Student: The target is the RlpA-like protein double-psi beta-barrel domain-containing protein from Lentinus brumalis: MRCYTLFFAVISAATFGCAQTISGGDATFHSSGLGSCGKSYSDADFVVAVDHATMSKYAGTITDPMRNPLCGRQMVITSPDNKVITVTVEDTCVTCSVGSVDLTRGAFQALAPLSVGIIHGISWTLV

The starting minibinder is: QYYGYQMLVFMAFQMSPEEYKKYKKYFDKYYAGRHGGPPPPLDPEDEKELKELQKLMKKLEPAFKEYLKKVQA

Folding the sequences together gives this model.
């Protein structure tokens, strides 16, 4: 019973404060266009292409990219210098490592100048 | 090649996790053009796997065209 009380308190606090956060990935940027979710977007839209491994995990047995459960979901991204943006999932990045994201230019520019190229050490959560 | 990145994404969703892992290094090596620059010269060591990938692309082309009609509608 001693572990239950402390364990419940820790689990409840950790679960509530540990909404699934993915850390250690990179953020890059790409040219906008027609996304795998079936919507076209522009460079100014705050859109993210999520790594294929993550997209596939949420897809389960769904093979139609337009039907991916992440499509249209919001993602909160935090840079290593603590800048925060909210983006919409509309595309898939097949060249991204697990936990990495490929942003529209507009979304990337809210975190760093395009001349940076790659932001290392981001974290994100799905909303 | 006129298949482009959208075909690559569609094809990746048709793969098992093991197949995706097998081919991802070739996506990284040869399809980096989404971020600009020309692809590297074909490495003879990659020929077998690239031919397998091309066969898969041909097999999936009818389904990919149907998918494109939906996303472009």
């Amino acid at each position: 019973m001693r572990c239950y009380t402390l364990f419940f308190a820790v689990i409840s606090a950790a679960t509530f404060g540990c909404a699934q956060t993915i850390s250690g990935g990179d953020a890059t940027f790409h040219s906008s266009g027609l996304g795998s979710c079936g919507k076209s977007y522009s460079d100014a839209d705050f859109v993210v292409a999520v790594d294929h491994a993550t997209m596939s995990k949420y897809a389960g047995t769904i093979t139609d990219p337009m039907r991916n459960p992440l499509c249209g979901r919001q993602m909160v991204i935090t840079s290593p210098d603590n800048k925060v943006i909210t983006v919409t999932v509309e595309d898939t990045c097949v060249t991204c490592s697990v936990g990495s994201v490929d942003l529209t230019r507009g979304a990337f520019q809210a975190l760093a100048p395009l001349s940076v190229g790659i932001i290392h050490g981001i974290s994100w959560t799905l909303v | 090649q006129y298949y482009g990145y959208q075909m690559l994404v569609f094809m990746a969703f048709q793969m098992s996790p093991e197949e995706y892992k097998k081919y991802k290094k070739y996506f990284d090596k040869y399809y980096a053009g989404r971020h600009g620059g020309p692809p590297p010269p074909l490495d003879p060591e990659d020929e077998k796997e690239l031919k397998e990938l091309q066969k898969l692309m041909k097999k999936l082309e009818p389904a990919f065209k149907e998918y494109l009609k939906k996303v472009q509608a």

Tutor: Every structure and binding outcome here is predicted rather than measured.

Student: Can I order Y20N+R34L without worrying about losing binding?

Tutor: No, predicted binding drops sharply. In the binder's second helix, Y20 lies against target H52 and hydrogen-bonds to the V94 backbone, while the shorter asparagine only grazes H52. Leucine cannot replace R34's salt bridge to target D91 or its hydrogen bond to H30. Either loss could matter.

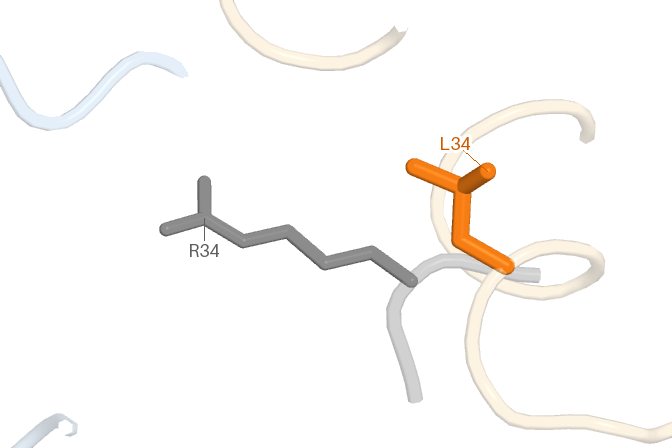
R34L is shown with the old binder overlaid on the new pose, old side chain gray and new orange, with no target residue (blue in other close-ups) near enough to draw. Each close-up shows one of several predicted models, with close polar atoms joined by dashes; the text follows the consensus of the predictions, so the two can differ.

Student: Is binding gained or reduced with Y31H+K70R+V71L?

Tutor: Gained, in the prediction. Binder H31, in the second helix, reaches target T95, which tyrosine did not steadily touch. In the third helix, R70 keeps the salt bridge to target D64 and adds contact with M66, while L71 stays against L34 and M66, trading G38 for S36. Broader packing may explain the gain, and all three substitutions enter the parent sequence.

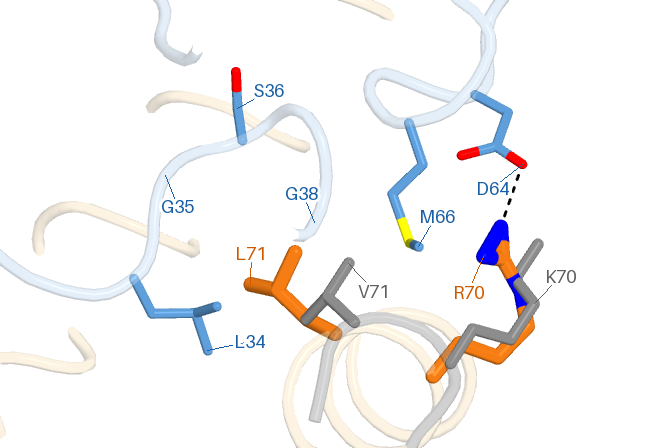
V71L and K70R are shown with target L34, S36, G38, D64 and M66.

Student: Is binding enhanced by the Q14E+Y20T variant?

Tutor: No, it is predicted to be greatly diminished, with no reliable placement on the target. Binder Q14, in the first helix, hydrogen-bonds to target T63, including its backbone. Glutamate lacks the amide donor, and threonine lacks Y20's reach, so both are plausible causes.

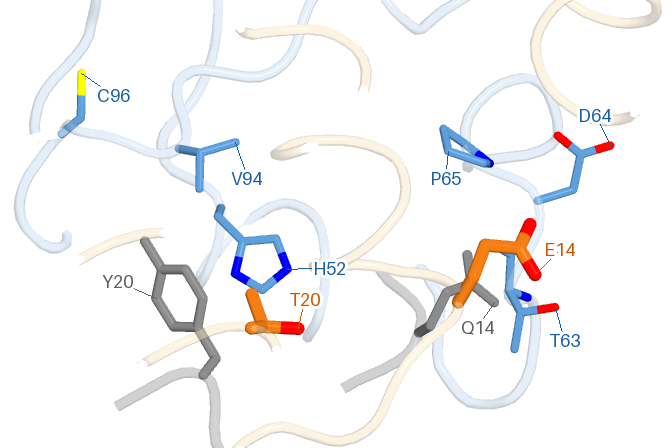
Q14E and Y20T are shown with target H52, T63, D64 and V94.

Student: What's the likely effect of F13G+Q14S?

Tutor: Likely a large loss, leaving the docking uncertain. Binder F13, in the first helix, nestles among target H52, M55, P65 and T92. Glycine removes that hydrophobic bulk and can loosen a helix, while serine may be too short for Q14's hydrogen bonds.

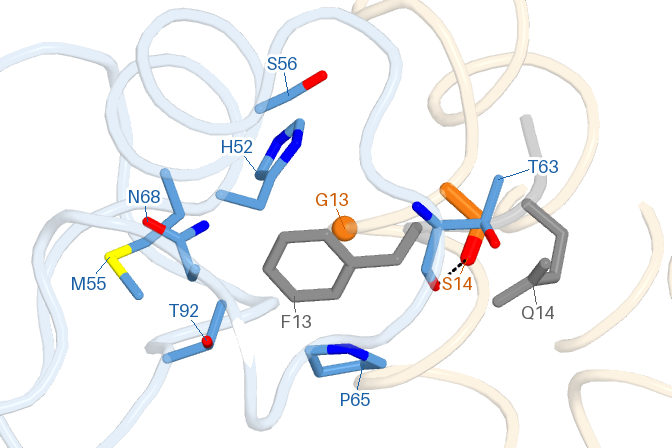
F13G and Q14S are shown with target H52, M55, T63, P65 and T92.

Student: Is F10Y+F13M safe to order?

Tutor: Yes, predicted binding holds about steady. Binder Y10, also in the first helix, rests on target P65 as phenylalanine does. M13 keeps H52 and P65, exchanging M55 and T92 for S56 and T63, so flexible methionine seems to adapt to this site. The parent sequence stays unchanged.

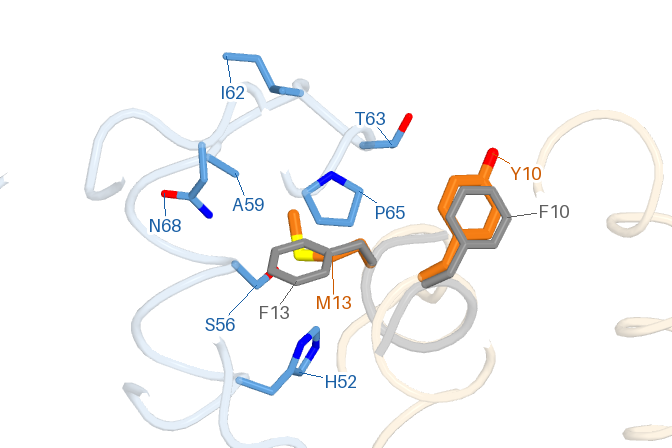
F13M and F10Y are shown with target H52, S56, T63 and P65.

Student: Is binding gained or reduced with L8M+Q14N+G33L?

Tutor: Reduced, according to the prediction. Binder N14 keeps the hydrogen bond to target T63's backbone but loses the other one to that residue. Position 8, in the first helix, still just brushes target V94, and position 33, in the second, makes no lasting contact. Binder Y5 also loses its hold on V94, so the shorter amide may not be solely responsible.

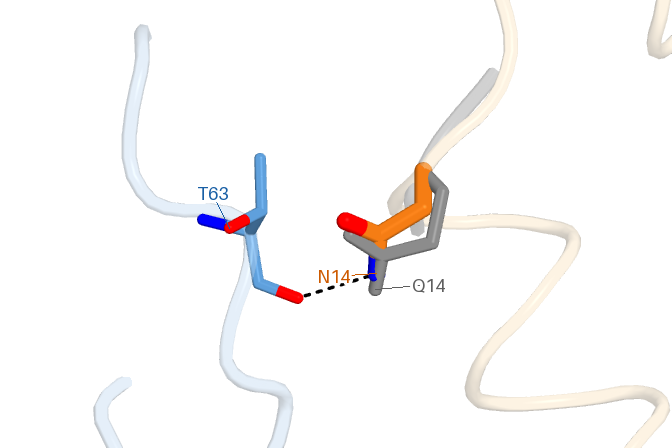
Q14N is shown with target T63.

Student: Does F10A+F13W+Q72F enhance binding?

Tutor: No, predicted binding falls steeply, and no dependable complex emerges. Alanine removes the ring that covers target P65, and tryptophan may crowd F13's site. Binder Q72, near the C-terminus, only skims target L34, making it a less obvious suspect.

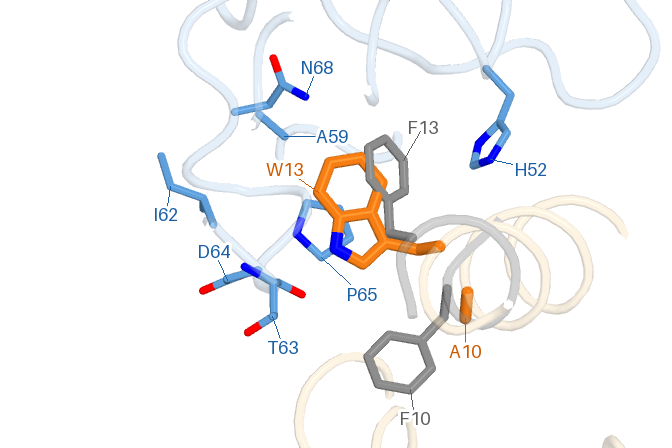
F13W and F10A are shown with target H52, T63, P65 and N68.

Student: What's the likely effect of F13L+Q72I?

Tutor: Likely a large loss, with no trustworthy binding geometry. Branched leucine may fit between target H52 and P65 less well than phenylalanine or methionine, although the substitution at binder position 72 could contribute.

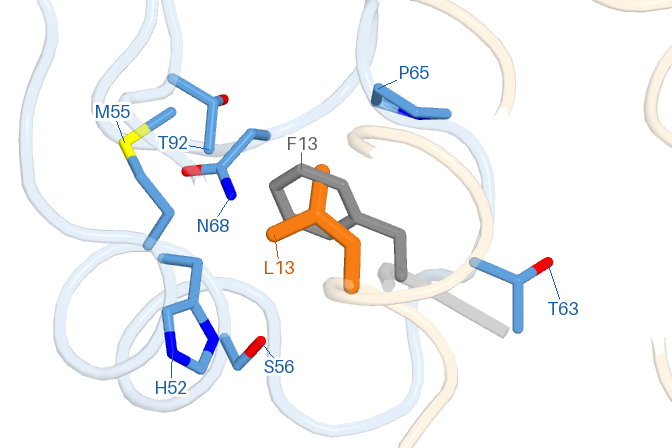
F13L is shown with target H52, M55, P65 and T92.

Student: Can I order Y20D+Y67V without losing binding?

Tutor: No, binding likely drops sharply, and the model cannot settle on an arrangement. Binder Y67, in the third helix, hydrogen-bonds to the target's S36 backbone and lies against P65 and M66. Like Y20, it both packs and offers a distant hydroxyl, a combination neither valine nor aspartate supplies.

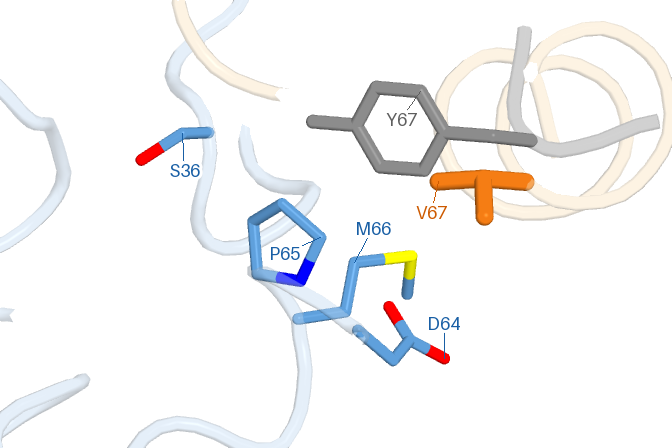
Y67V is shown with target S36, D64, P65 and M66.

Student: Is binding gained or reduced with Q6N+M57K?

Tutor: Neither; the prediction is about unchanged. In the binder's first helix, Q6 grazes target L34, and N6 only lightly touches L34, G35 and S36. Position 57, in the third helix, has no stable target contact either way. Neither substitution is kept.

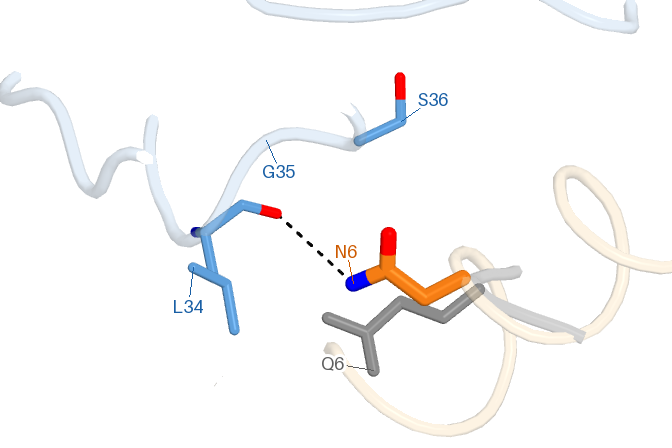
Q6N is shown with target L34, G35 and S36.

Student: Is binding enhanced by F13L+Y67V+R70E?

Tutor: No, it is predicted to be much weaker, without a credible docked structure. Besides removing two aromatic side chains from around target P65, this reverses the charge facing D64, probably turning attraction into repulsion.

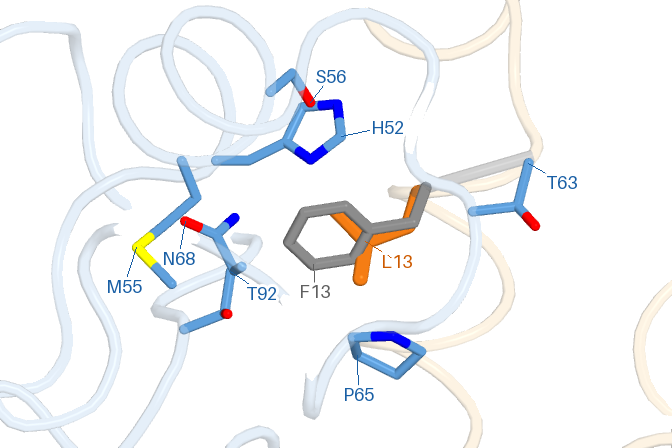
F13L is shown with target H52, M55, T63, P65 and T92.

Student: What's the likely effect of Y5E+L8M?

Tutor: Likely a gain. Binder Y5, in the first helix, starts out hydrogen-bonded to the backbones of target T92 and V94, whereas E5 makes no persistent contact. M8, like leucine, only brushes V94. The contacts don't explain the improvement, but both substitutions join the parent sequence.

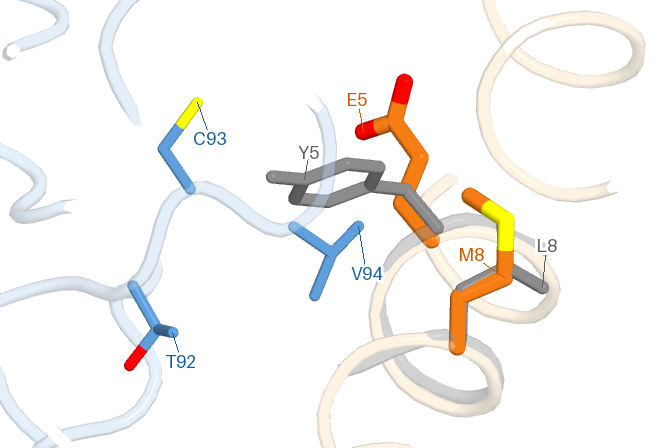
Y5E and L8M are shown with target T92, C93 and V94.

Student: Can I order A12L+L71M without worrying?

Tutor: No, predicted binding drops a long way. Binder L12, in the first helix, keeps alanine's contacts with target H52 and adds V94, while M71 retains L34 and M66. However, binder Y20 and K24 lose their hydrogen bonds to the backbones of target V94 and T95. The added bulk may displace the second helix, though neither substitution is isolated.

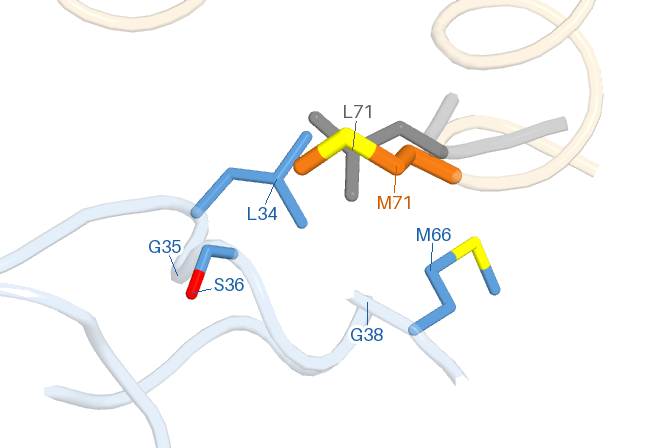
L71M is shown with target L34, G35, S36, G38 and M66.

Student: Is binding gained or reduced with F13H+F27A?

Tutor: Reduced, as modelled. Binder H13 keeps target T63 and P65 and hydrogen-bonds to N68, but gives up H52, M55 and T92. In the second helix, alanine loses F27's contact with target V94. The new polar contact apparently cannot repay the lost packing.

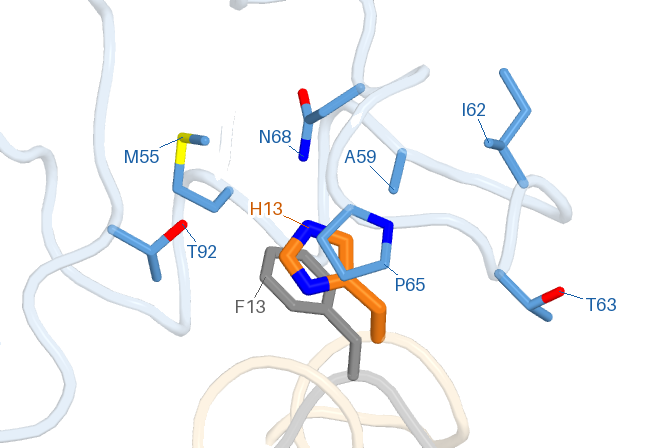
F13H is shown with target M55, T63, P65, N68 and T92.

Student: Does Y2S+F10V+R70H enhance binding?

Tutor: No, predicted binding is greatly diminished, and the binder's placement is unclear. In the parent sequence, Y2, in the N-terminal loop, hydrogen-bonds to the target's S32 backbone. Serine has less reach, valine offers target P65 less surface, and mostly neutral histidine is a poor partner for D64. Any could contribute.

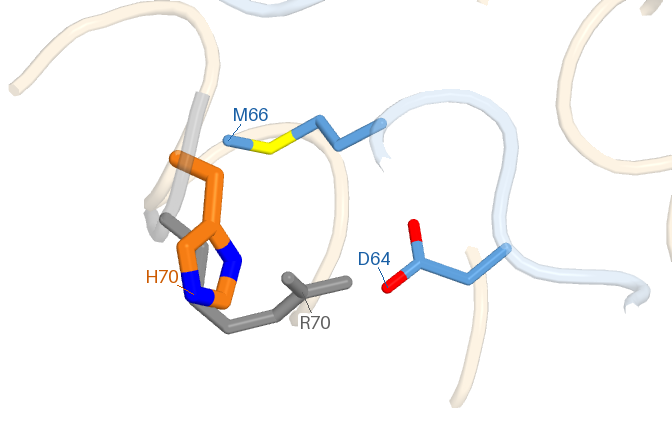
R70H is shown with target D64 and M66, with the variant overlaid on the earlier design's pose.

Student: What's the likely effect of Q6H+D46E?

Tutor: Likely a gain. Binder H6 settles against target L34, which glutamine only grazes, while position 46, in the third helix, makes no steady contact before or after. The ring's packing is a plausible reason, though its effect is not isolated. Both substitutions are kept.

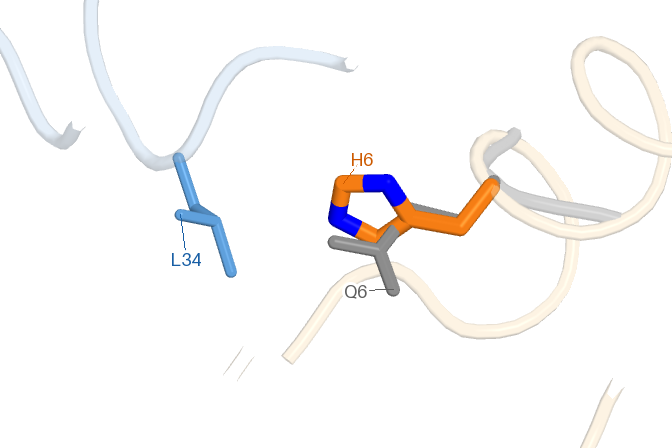
Q6H is shown with target L34.

Student: Which design is best overall?

Tutor: This latest variant, predicted to bind far better than the start, with a confidently modelled interface. It carries Y5E+Q6H+L8M+Y31H+D46E+K70R+V71L: QYYGEHMMVFMAFQMSPEEYKKYKKYFDKYHAGRHGGPPPPLDPEEEKELKELQKLMKKLEPAFKEYLKRLQA

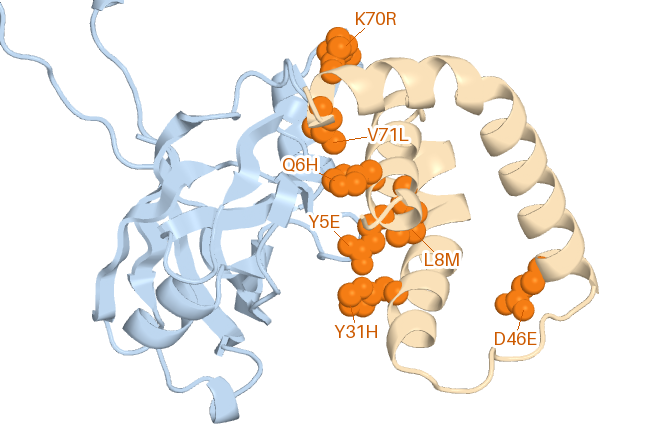
The final complex shows the target in pale blue, the binder in pale orange and side chains that differ from the start as orange spheres.

Student: What does this target want from a binder?

Tutor: The predictions favor hydrophobic packing around target P65 and V94, supported by hydrogen bonds to the target's backbone. On the binder, that means V9, an aromatic ring at 10, phenylalanine or possibly methionine at 13, and F27. Q14, Y20, K24 and Y67 supply hydrogen bonds to target T63, V94, T95 and S36, respectively. Binder position 70 suits a positive charge facing target D64, while H6 and L71 cover L34, and H31 meets T95.

They disfavor variants that shrink binder positions 10, 14, 20 or 67, put glycine, leucine, histidine or tryptophan at 13, enlarge A12 or remove the positive charge at 70. Because substitutions always come in combination, each single-position preference remains an inference.